The target is a bacterial Adenylyltransferase SoFic-like C-terminal domain-containing protein.

Target sequence: MLEGISQTAQQTIDLIGQIRELMQHTKHRMRDECPKIYRQELLNNLFNHPYTKIEFVMEDLAVSRITATKYLDELASIGLLDKTKVGRSNFYINTPLMALFLERA

Starting nanobody, numbered sequentially rather than by an antibody scheme: QVQLVESGGGLVQAGGSLRLSCTASGRTDDDLNFAWFRQAPGKEREFLATVLGESDLRYYMDSVKGRFTISRDKGKNTVYLQMDSLKPEDTAVYYCTAFYLENILNAYWGQGTQVTVSS

Predicted complex (target, then binder):
């Protein structure tokens, strides 16, 4: 899950625990607030990197662009992702996860 | 390479306000994002706020939400942290960071600016 993050064993253990807590919280919210789109593969996609994109969801879930866009926009509408444009691309940011990565930068 | 210089730190009374500035120079572009951290003596470095993307999407940790405001002037390659309702607990060295989302673990860091809040 966290390729490129390593260093001391204790720092790695702490980070993994924080990510697991965030994943559990996110899973809970998805199942409560958007149960019709909840899939384990979607949750996994949100935690592969501190951001995701329509193309990543299309590939990981084997769904159409329309479906991937619907999933990500719904997650953004409930505040689990933050949508913004960086360069010429739309990014859907898992902002709490991004913060954890920056703390280890 | 990107260099960051923070300024605006100093001594302020509790309840007061202070605005920190961070100016980026070197190889910068419009895709560069910014964040503020702080570190009090004997404590871990703490993430505070970030500003991302073209819409200046802003995210704050609960500890500073409502009191601190991050903003950016892209024309000056400068990011600000407006700090209001300061408390002695806000005493720390404040650091600016700059990063690309696709290379986040290689963020650039400034040298820090001291903020001291007296009671």
């Amino acid at each position: 899950m966290l390729e490129g993050i390593s260093q001391t064993a204790q720092q790695t253990i702490d980070l993994i625990g924080q990510i697991r807590e965030l994943m559990q919280h996110t899973k809970h919210r998805m199942r409560d607030e958007c149960p019709k789109i909840y899939r384990q593969e979607l949750l996994n996609n949100l935690f592969n990197h501190p951001y995701t994109k329509i193309e990543f969801v299309m590939e990981d879930l084997a769904v159409s662009r329309i479906t991937a866009t619907k999933y990500l926009d719904e997650l953004a509408s409930i505040g689990l992702l933050d949508k913004t444009k960086v360069g010429r691309s739309n990014f859907y940011i898992n902002t709490p996860l991004m913060a954890l990565f920056l703390e280890r930068a | 390479q990107v260099q960051l210089v923070e300024s605006g730190g100093g001594l302020v009374q509790a309840g007061g306000s202070l605005r920190l500035s961070c100016t980026a120079s070197g190889r910068t572009d419009d895709d560069l994002n910014f964040a503020w951290f702080r570190q009090a003596p004997g404590k871990e470095r703490e993430f505070l706020a970030t500003v991302l993307g073209e819409s200046d999407l802003r995210y704050y940790m609960d500890s500073v939400k409502g009191r601190f405001t991050i903003s950016r002037d892209k024309g000056k390659n400068t990011v600000y942290l407006q700090m209001d309702s300061l408390k002695p607990e806000d005493t720390a060295v404040y650091y600016c960071t700059a990063f690309y989302l696709e290379n986040i673990l290689n963020a650039y860091w400034g040298q820090g600016t001291q903020v001291t809040v007296s009671s």

All structures and effects here are computed, not measured, and each outcome comes from comparing predicted interfaces.

## Mutant 1

The binder receives Ser55→Gly and Leu57→Asn in CDR2, and Phe99→Met in CDR3. Ser55 hydrogen-bonds to target Thr84, Leu57 rests against target Asp82, and Phe99 covers target Met98 and Leu102.

Predicted affinity decreases sharply, and the model cannot place the binder reliably. Disturbing strand and helix contacts together may cost too much, but no single mutation can be blamed.

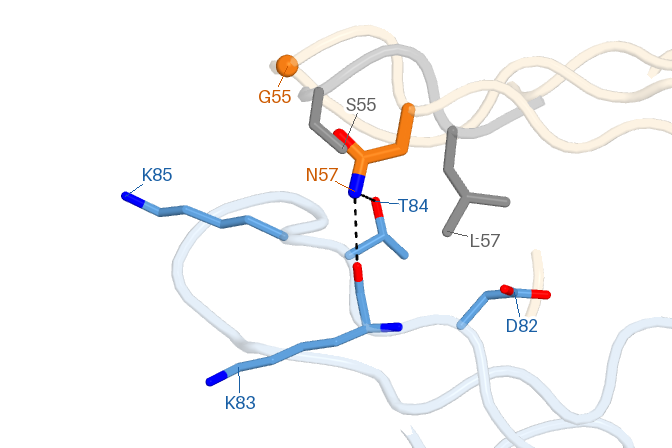
Leu57→Asn and Ser55→Gly beside target Asp82 to Lys85, with old side chains gray, new ones orange and target residues blue. The close-ups each come from a single predicted structure, whose polar contacts are dashed; only those that persist from model to model count as bonds in the text.

## Mutant 2

Leu52→Gly and Ser55→Asn both alter CDR2. Leu52 lies against the target's Ile93 and Met98, while Ser55 bonds to its Thr84.

The modelled interaction gets much weaker, with no dependable pose. Glycine is the likelier culprit, since it removes a hydrophobic side chain and loosens the backbone, whereas asparagine can still form hydrogen bonds.

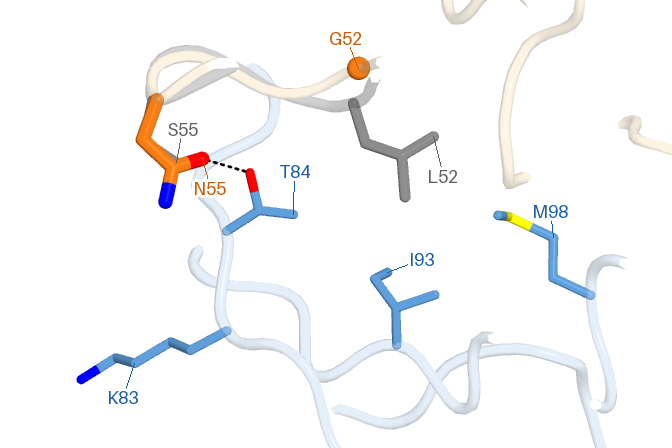
Leu52→Gly and Ser55→Asn with target Lys83, Thr84, Ile93 and Met98.

## Mutant 3

This mutant pairs Tyr59→Ser in CDR2 with Leu101→Phe in CDR3. Tyr59 leans on target Thr95 and Pro96, and Leu101 sits among target Tyr51, Phe91, Ile93 and Met98.

The pair is expected to hurt. Ser59 gives up the helix for a hydrogen bond to target Asp82, and Phe101 trades target Met98 for Val86. Binder Arg45 also loses its bonds to the target backbone. Serine may cover too little surface, or phenylalanine may fit awkwardly.

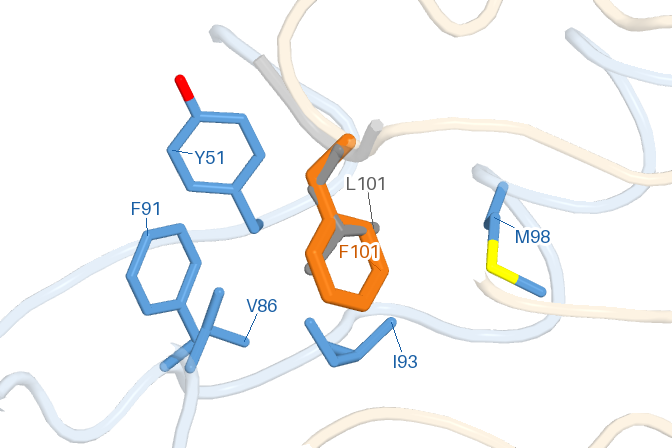
Leu101→Phe with target Tyr51, Val86, Phe91, Ile93 and Met98.

## Mutant 4

The mutations are Asp30→Ser, Glu54→Asp and Leu101→Ile, one in each CDR. Asp30 has no lasting contact, Glu54 pairs backbone to backbone with target Lys85, and Leu101 occupies the hydrophobic patch around target Phe91.

Predicted affinity increases, and this becomes the running best. Asp54 keeps the pairing, adding contact with target Val86 and a hydrogen bond to the Gly87 backbone. Ile101 holds the patch apart from Met98, Ser30 stays free, and binder Ser55 loses its hydrogen bond. The shorter acid plausibly fits the strand better, though its share is not isolated.

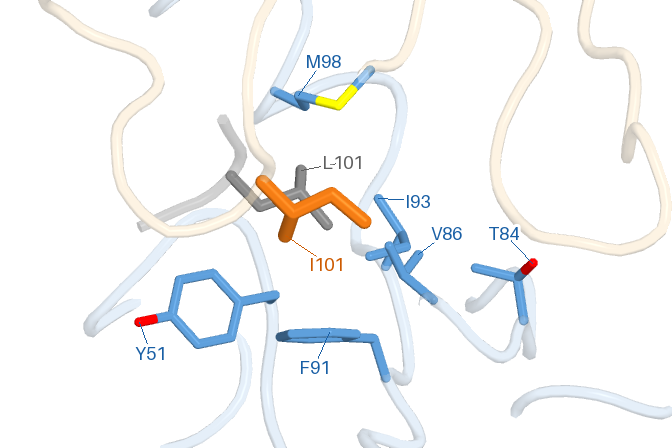
Leu101→Ile with target Tyr51, Thr84, Val86, Phe91, Ile93 and Met98.

## Mutant 5

Ser55→Asn returns, now with Leu57→Val. In the running best, Ser55 only grazes target Thr84, and Leu57 touches target Asp82.

The modelled interaction gets stronger, so both mutations are carried forward. Asn55 hydrogen-bonds to Thr84, and Val57 touches both Asp82 and Thr84, suggesting a closer fit along the strand. That Asn55 is tolerated here adds to the suspicion on Gly52 in mutant 2.

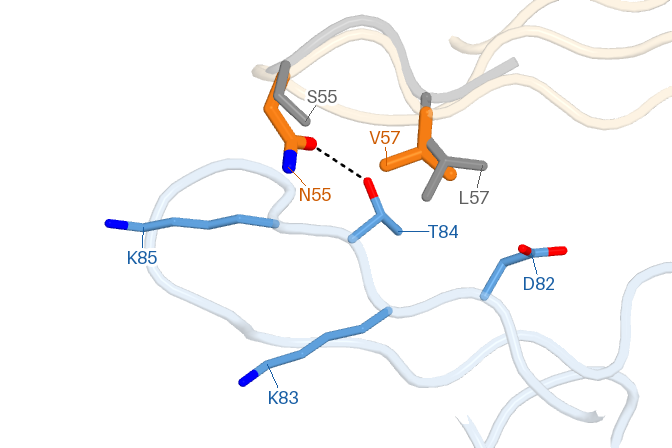
Leu57→Val and Ser55→Asn with target Asp82 to Lys85.

## Mutant 6

Val57→Ile is combined with Ala107→Arg in CDR3. Val57 sits against target Asp82 and Thr84, while Ala107 just brushes target Leu102 and Ala105.

These changes are expected to hurt badly. The binder docks differently, with Ile57 against target Tyr51 and Phe91, and Arg107 bonded to the backbone of target Phe101 and Arg104. Either larger side chain might disfavor the earlier arrangement.

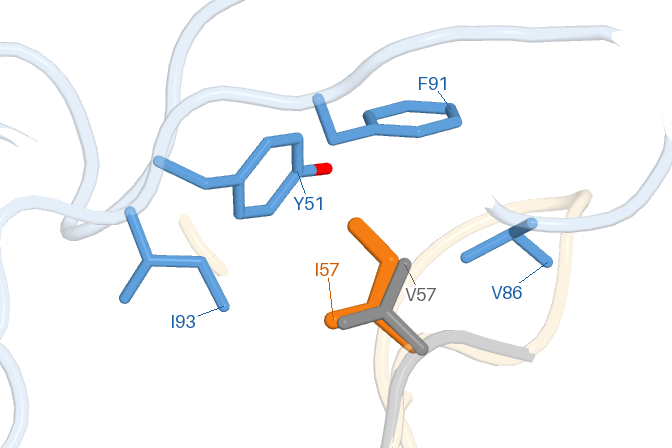
Val57→Ile with target Tyr51, Val86, Phe91 and Ile93, the old binder superposed on the new pose.

## Mutant 7

Next come Gly53→Glu in CDR2 and Leu105→Met in CDR3. Gly53 skims target Thr84, Lys85 and Val86, and Leu105 contacts target Phe101.

Predicted affinity falls steeply, and no trustworthy pose emerges. Leucine to methionine is a mild swap, so a plausible reading is that position 53 has no room for glutamate or needs glycine's backbone freedom.

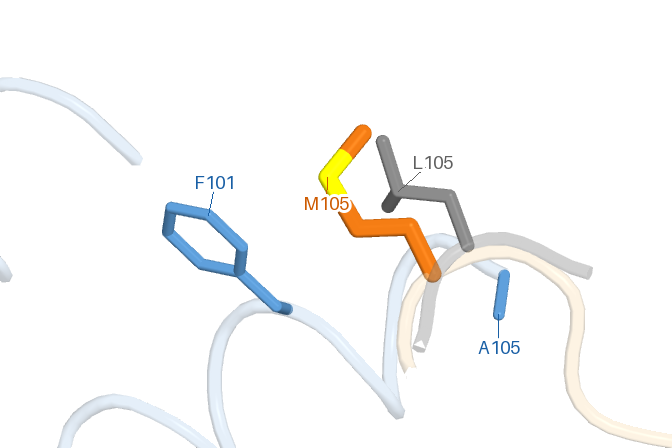
Leu105→Met with target Phe101 and Ala105, the mutant superposed on the earlier design's pose.

## Mutant 8

Ala35→Arg in CDR1 accompanies Leu52→Ile. Ala35 hardly reaches target Leu102. Leu52 contacts target Thr84, Ile93 and Met98, and its backbone hydrogen-bonds to Thr84.

Predicted affinity is essentially unchanged, and the running best stands. Arg35 bonds to the Leu102 backbone and touches target Leu102 and Ala105, but Ile52 retains only Met98. Helix contacts also pass from binder Phe37 to Phe47. Gains and losses may simply cancel.

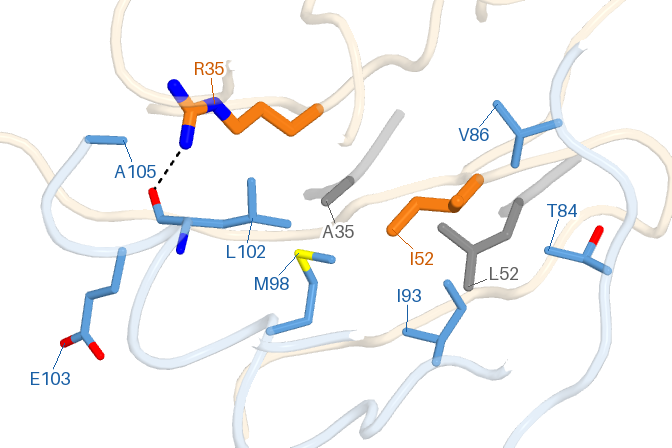
Leu52→Ile and Ala35→Arg with target Thr84, Val86, Ile93, Met98, Leu102, Glu103 and Ala105.

## Mutant 9

Here the binder carries Asp31→Met in CDR1 and Gly53→Gln. Asp31 rests on target Val86, and Gly53 lies lightly along the same strand.

The modelled interaction becomes far weaker, leaving the binder's position uncertain. A neutral replacement for Gly53 fares like the charged one, which points to size or backbone shape, although each came with another mutation.

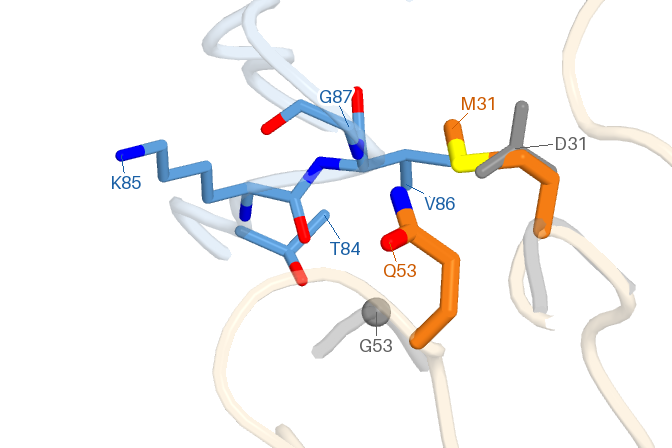
Gly53→Gln and Asp31→Met with target Thr84 to Gly87, the mutant superposed on the earlier design's pose.

## Mutant 10

Val57→Thr is paired with Ile104→Val in CDR3. Val57 touches target Asp82 and Thr84, and Ile104 nestles against target Met98, Phe101 and Leu102.

The pair is expected to help and becomes the running best. Thr57 hydrogen-bonds to target Thr84 and the Lys83 backbone, while Val104 keeps the same hydrophobic partners. Binder Arg45 loses its bond to target Glu103. Threonine probably suits this polar strand because it adds a hydroxyl while keeping valine's shape.

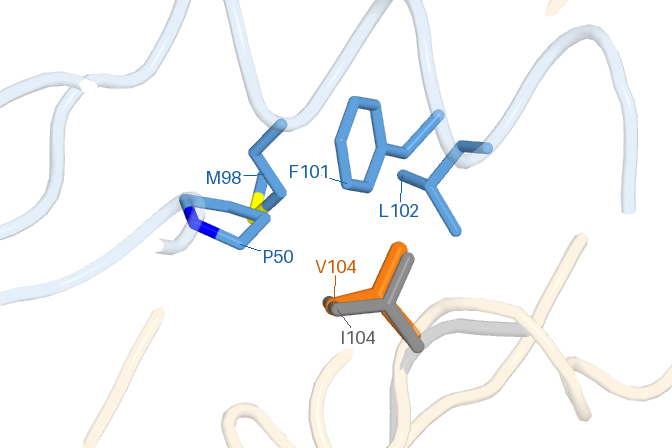
Ile104→Val with target Pro50, Met98, Phe101 and Leu102.

## Mutant 11

Thr57→Ile is tested with Ala107→Arg. Thr57 bonds to target Lys83 and Thr84, whereas Ala107 makes only glancing contact with target Leu102 and Ala105.

There is a large decrease in predicted affinity. As in mutant 6, the pose changes and Ile57 lands on target Tyr51 and Phe91. Arg107 bonds to the backbone of target Leu102 and Arg104. Isoleucine cannot supply threonine's side-chain hydrogen bonding, which likely contributes.

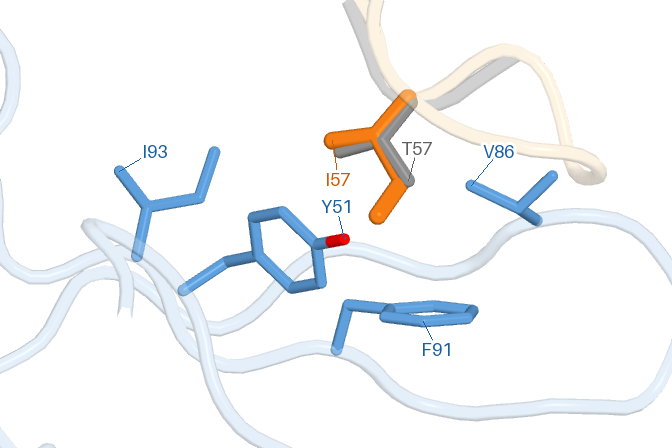
Thr57→Ile with target Tyr51, Val86, Phe91 and Ile93, the old binder superposed on the new pose.

## Mutant 12

Ala107→Arg now comes with Leu52→Ile. Ala107 sits loosely by target Leu102 and Ala105, and Leu52 bridges target Ile93 and Met98 while its backbone bonds to target Thr84.

The modelled interaction gets weaker. Ile52 again keeps only Met98, perhaps because branching near the backbone shortens its reach. Arg107 bonds to the target backbone without redocking the binder, hinting that Ile57 was needed for the earlier changes of pose.

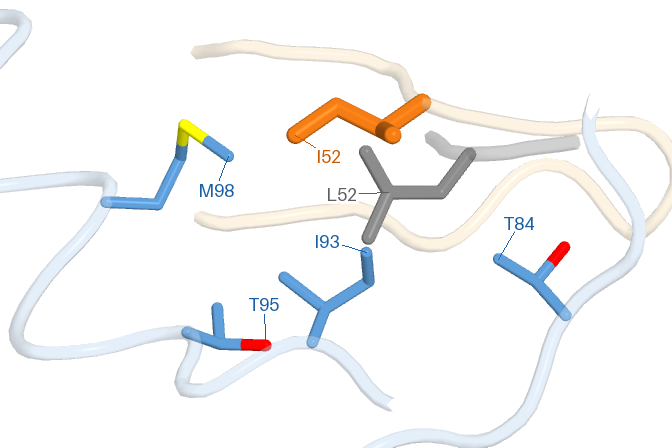
Leu52→Ile with target Thr84, Ile93, Thr95 and Met98.

## Mutant 13

Thr57→Ser and Tyr59→Phe each trim a CDR2 side chain. Thr57 bonds to target Lys83 and Thr84, and Tyr59 lies over target Thr95 and Pro96.

Predicted affinity decreases. Ser57 keeps only the Thr84 bond, and Phe59 moves to target Asp82. Threonine's methyl may orient its hydroxyl, and tyrosine's hydroxyl may help position its ring, but the effects cannot be separated.

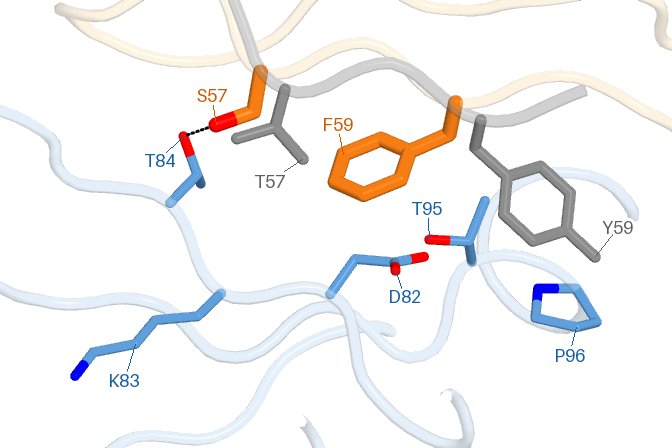
Tyr59→Phe and Thr57→Ser with target Asp82, Lys83, Thr84, Thr95 and Pro96.

## Mutant 14

The mutations are Asn55→Val and Val104→Asp. Asn55 has no persistent contact in the running best, while Val104 meets target Met98, Phe101 and Leu102.

Together they are expected to hurt greatly. Val55 only brushes the strand, Asp104 loses steady contact, and binder Trp109 loses its bond to the target Ala105 backbone. Binder Leu105 moves onto Met98 and Leu102. The likely problem is the cost of stripping water from a charge against a hydrophobic surface.

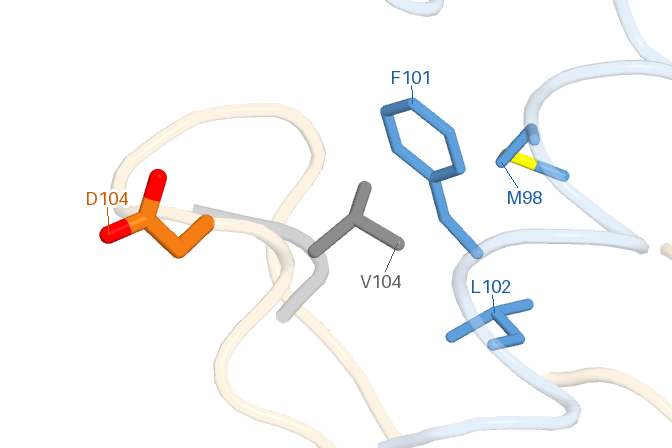
Val104→Asp with target Met98, Phe101 and Leu102.

## Mutant 15

Phe99→Trp and Val104→Ser both change CDR3. The old residues share target Met98 and Leu102, and Val104 also reaches target Phe101.

The modelled interaction weakens. Trp99 keeps its partners, but Ser104 makes only faint contacts, and binder Thr50 and Leu52 lose Met98. Serine probably underfills the site, while tryptophan may displace its neighbors.

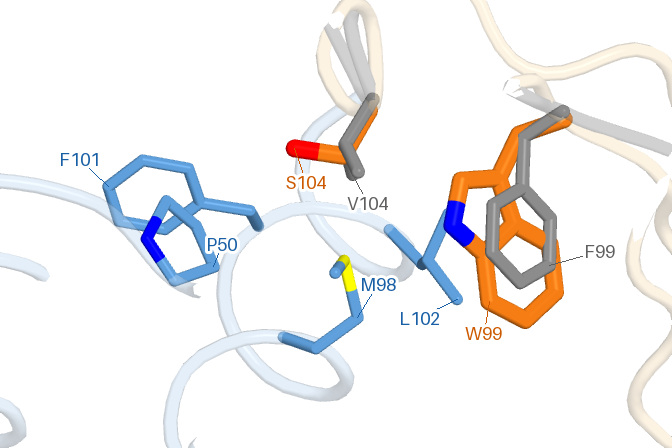
Val104→Ser and Phe99→Trp with target Pro50, Met98, Phe101 and Leu102.

## Mutant 16

This mutant combines Asp54→Tyr, Glu102→Arg and Leu105→Ser. Asp54 engages target Lys85 to Gly87. Binder Glu102 forms a salt bridge with target Lys53 and touches target Tyr51 and Phe91, and Leu105 contacts target Phe101.

Predicted affinity goes down. Tyr54 retains only the backbone pairing, Arg102 keeps the aromatic contacts but puts positive charge beside Lys53, and Ser105 leaves Phe101. Any of these could account for the decline.

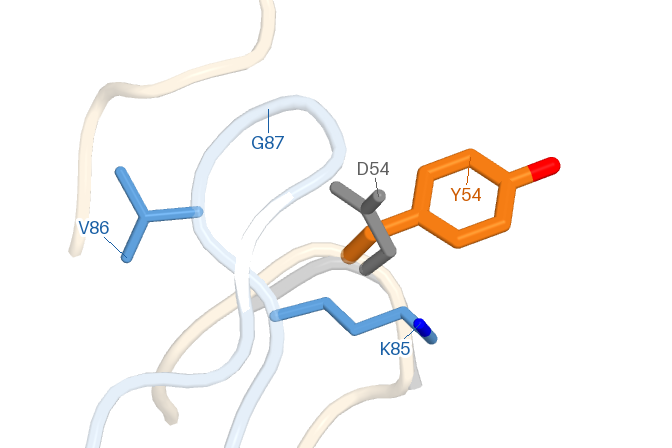
Asp54→Tyr with target Lys85, Val86 and Gly87.

## Mutant 17

Asp31→Ala and Asn33→Phe in CDR1 join Phe99→Trp. Asp31 touches target Val86, Asn33 grazes it, and Phe99 covers target Met98 and Leu102.

The modelled interaction is much weaker, and the pose shifts. Ala31 loses contact, Phe33 takes over Met98 and Leu102, and Trp99 ends up on target Leu102 and Ala105. The bulky rings seem to compete for the same stretch of helix.

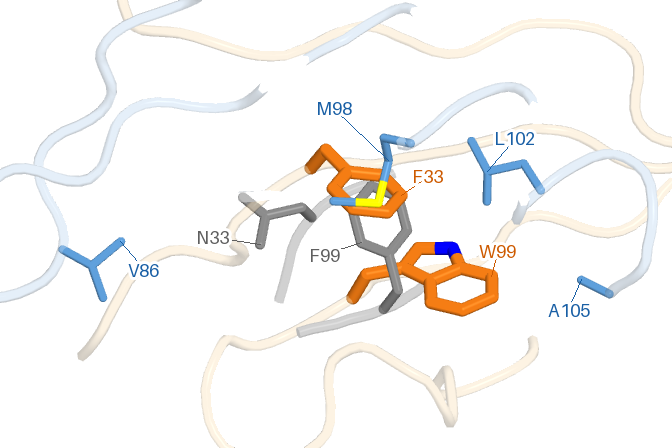
Phe99→Trp and Asn33→Phe with target Val86, Met98, Leu102 and Ala105.

## Mutant 18

The binder takes Asn33→Ser, Phe99→Ile and Leu105→Ala. Asn33 is marginally in touch with target Val86, Phe99 lies on target Met98 and Leu102, and Leu105 meets target Phe101.

Predicted affinity decreases drastically, and the model settles on no reliable placement. Shrinking both CDR3 side chains probably leaves the hydrophobic helix poorly covered, though Ser33 may contribute.

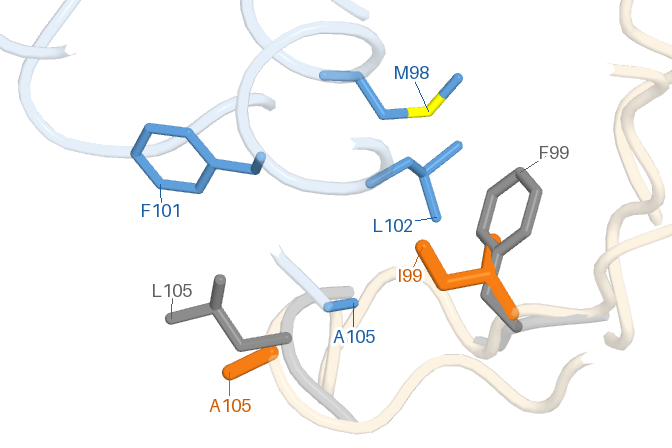
Phe99→Ile and Leu105→Ala with target Met98, Phe101, Leu102 and Ala105, the mutant superposed on the earlier design's pose.

## What the target wants

The overall best is mutant 10, carrying Asp30→Ser, Glu54→Asp, Ser55→Asn, Leu57→Thr, Leu101→Ile and Ile104→Val. Its interface is modelled with confidence, and its predicted affinity is far above that of the starting design.

Final sequence: QVQLVESGGGLVQAGGSLRLSCTASGRTDSDLNFAWFRQAPGKEREFLATVLGDNDTRYYMDSVKGRFTISRDKGKNTVYLQMDSLKPEDTAVYYCTAFYIENVLNAYWGQGTQVTVSS

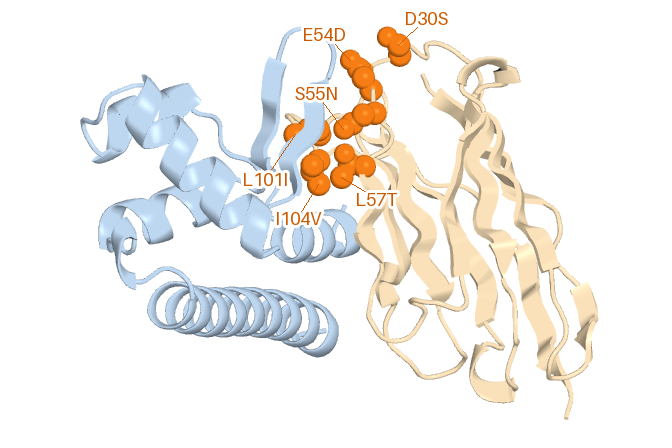
The final complex, with the target pale blue, the binder pale orange and side chains that differ from the start as orange spheres.

The predictions favor hydrophobic cover for the target's Met98, Phe101 and Leu102, supplied by binder Phe99, Val104 and Leu105, with framework Phe37 and Phe47 further along the helix. Binder Leu52 bridges target Ile93 and Met98, and Tyr59 covers target Thr95 and Pro96. The patch around target Tyr51 and Phe91 suits an aliphatic residue such as binder Ile101, with acidic Glu102 beside it to meet target Lys53.

Along target Lys83 to Gly87, the predictions favor compact binder residues: Asp54 and Thr57 for hydrogen bonds, and Gly53 for close approach.

They disfavor binder designs with a long side chain at 53, isoleucine at 57 with arginine at 107, a polar or charged residue at 104, positive charge at 102, or replacements for Leu52, Tyr59 and Phe99. Because every mutant changes several residues, these preferences for individual positions remain inferences.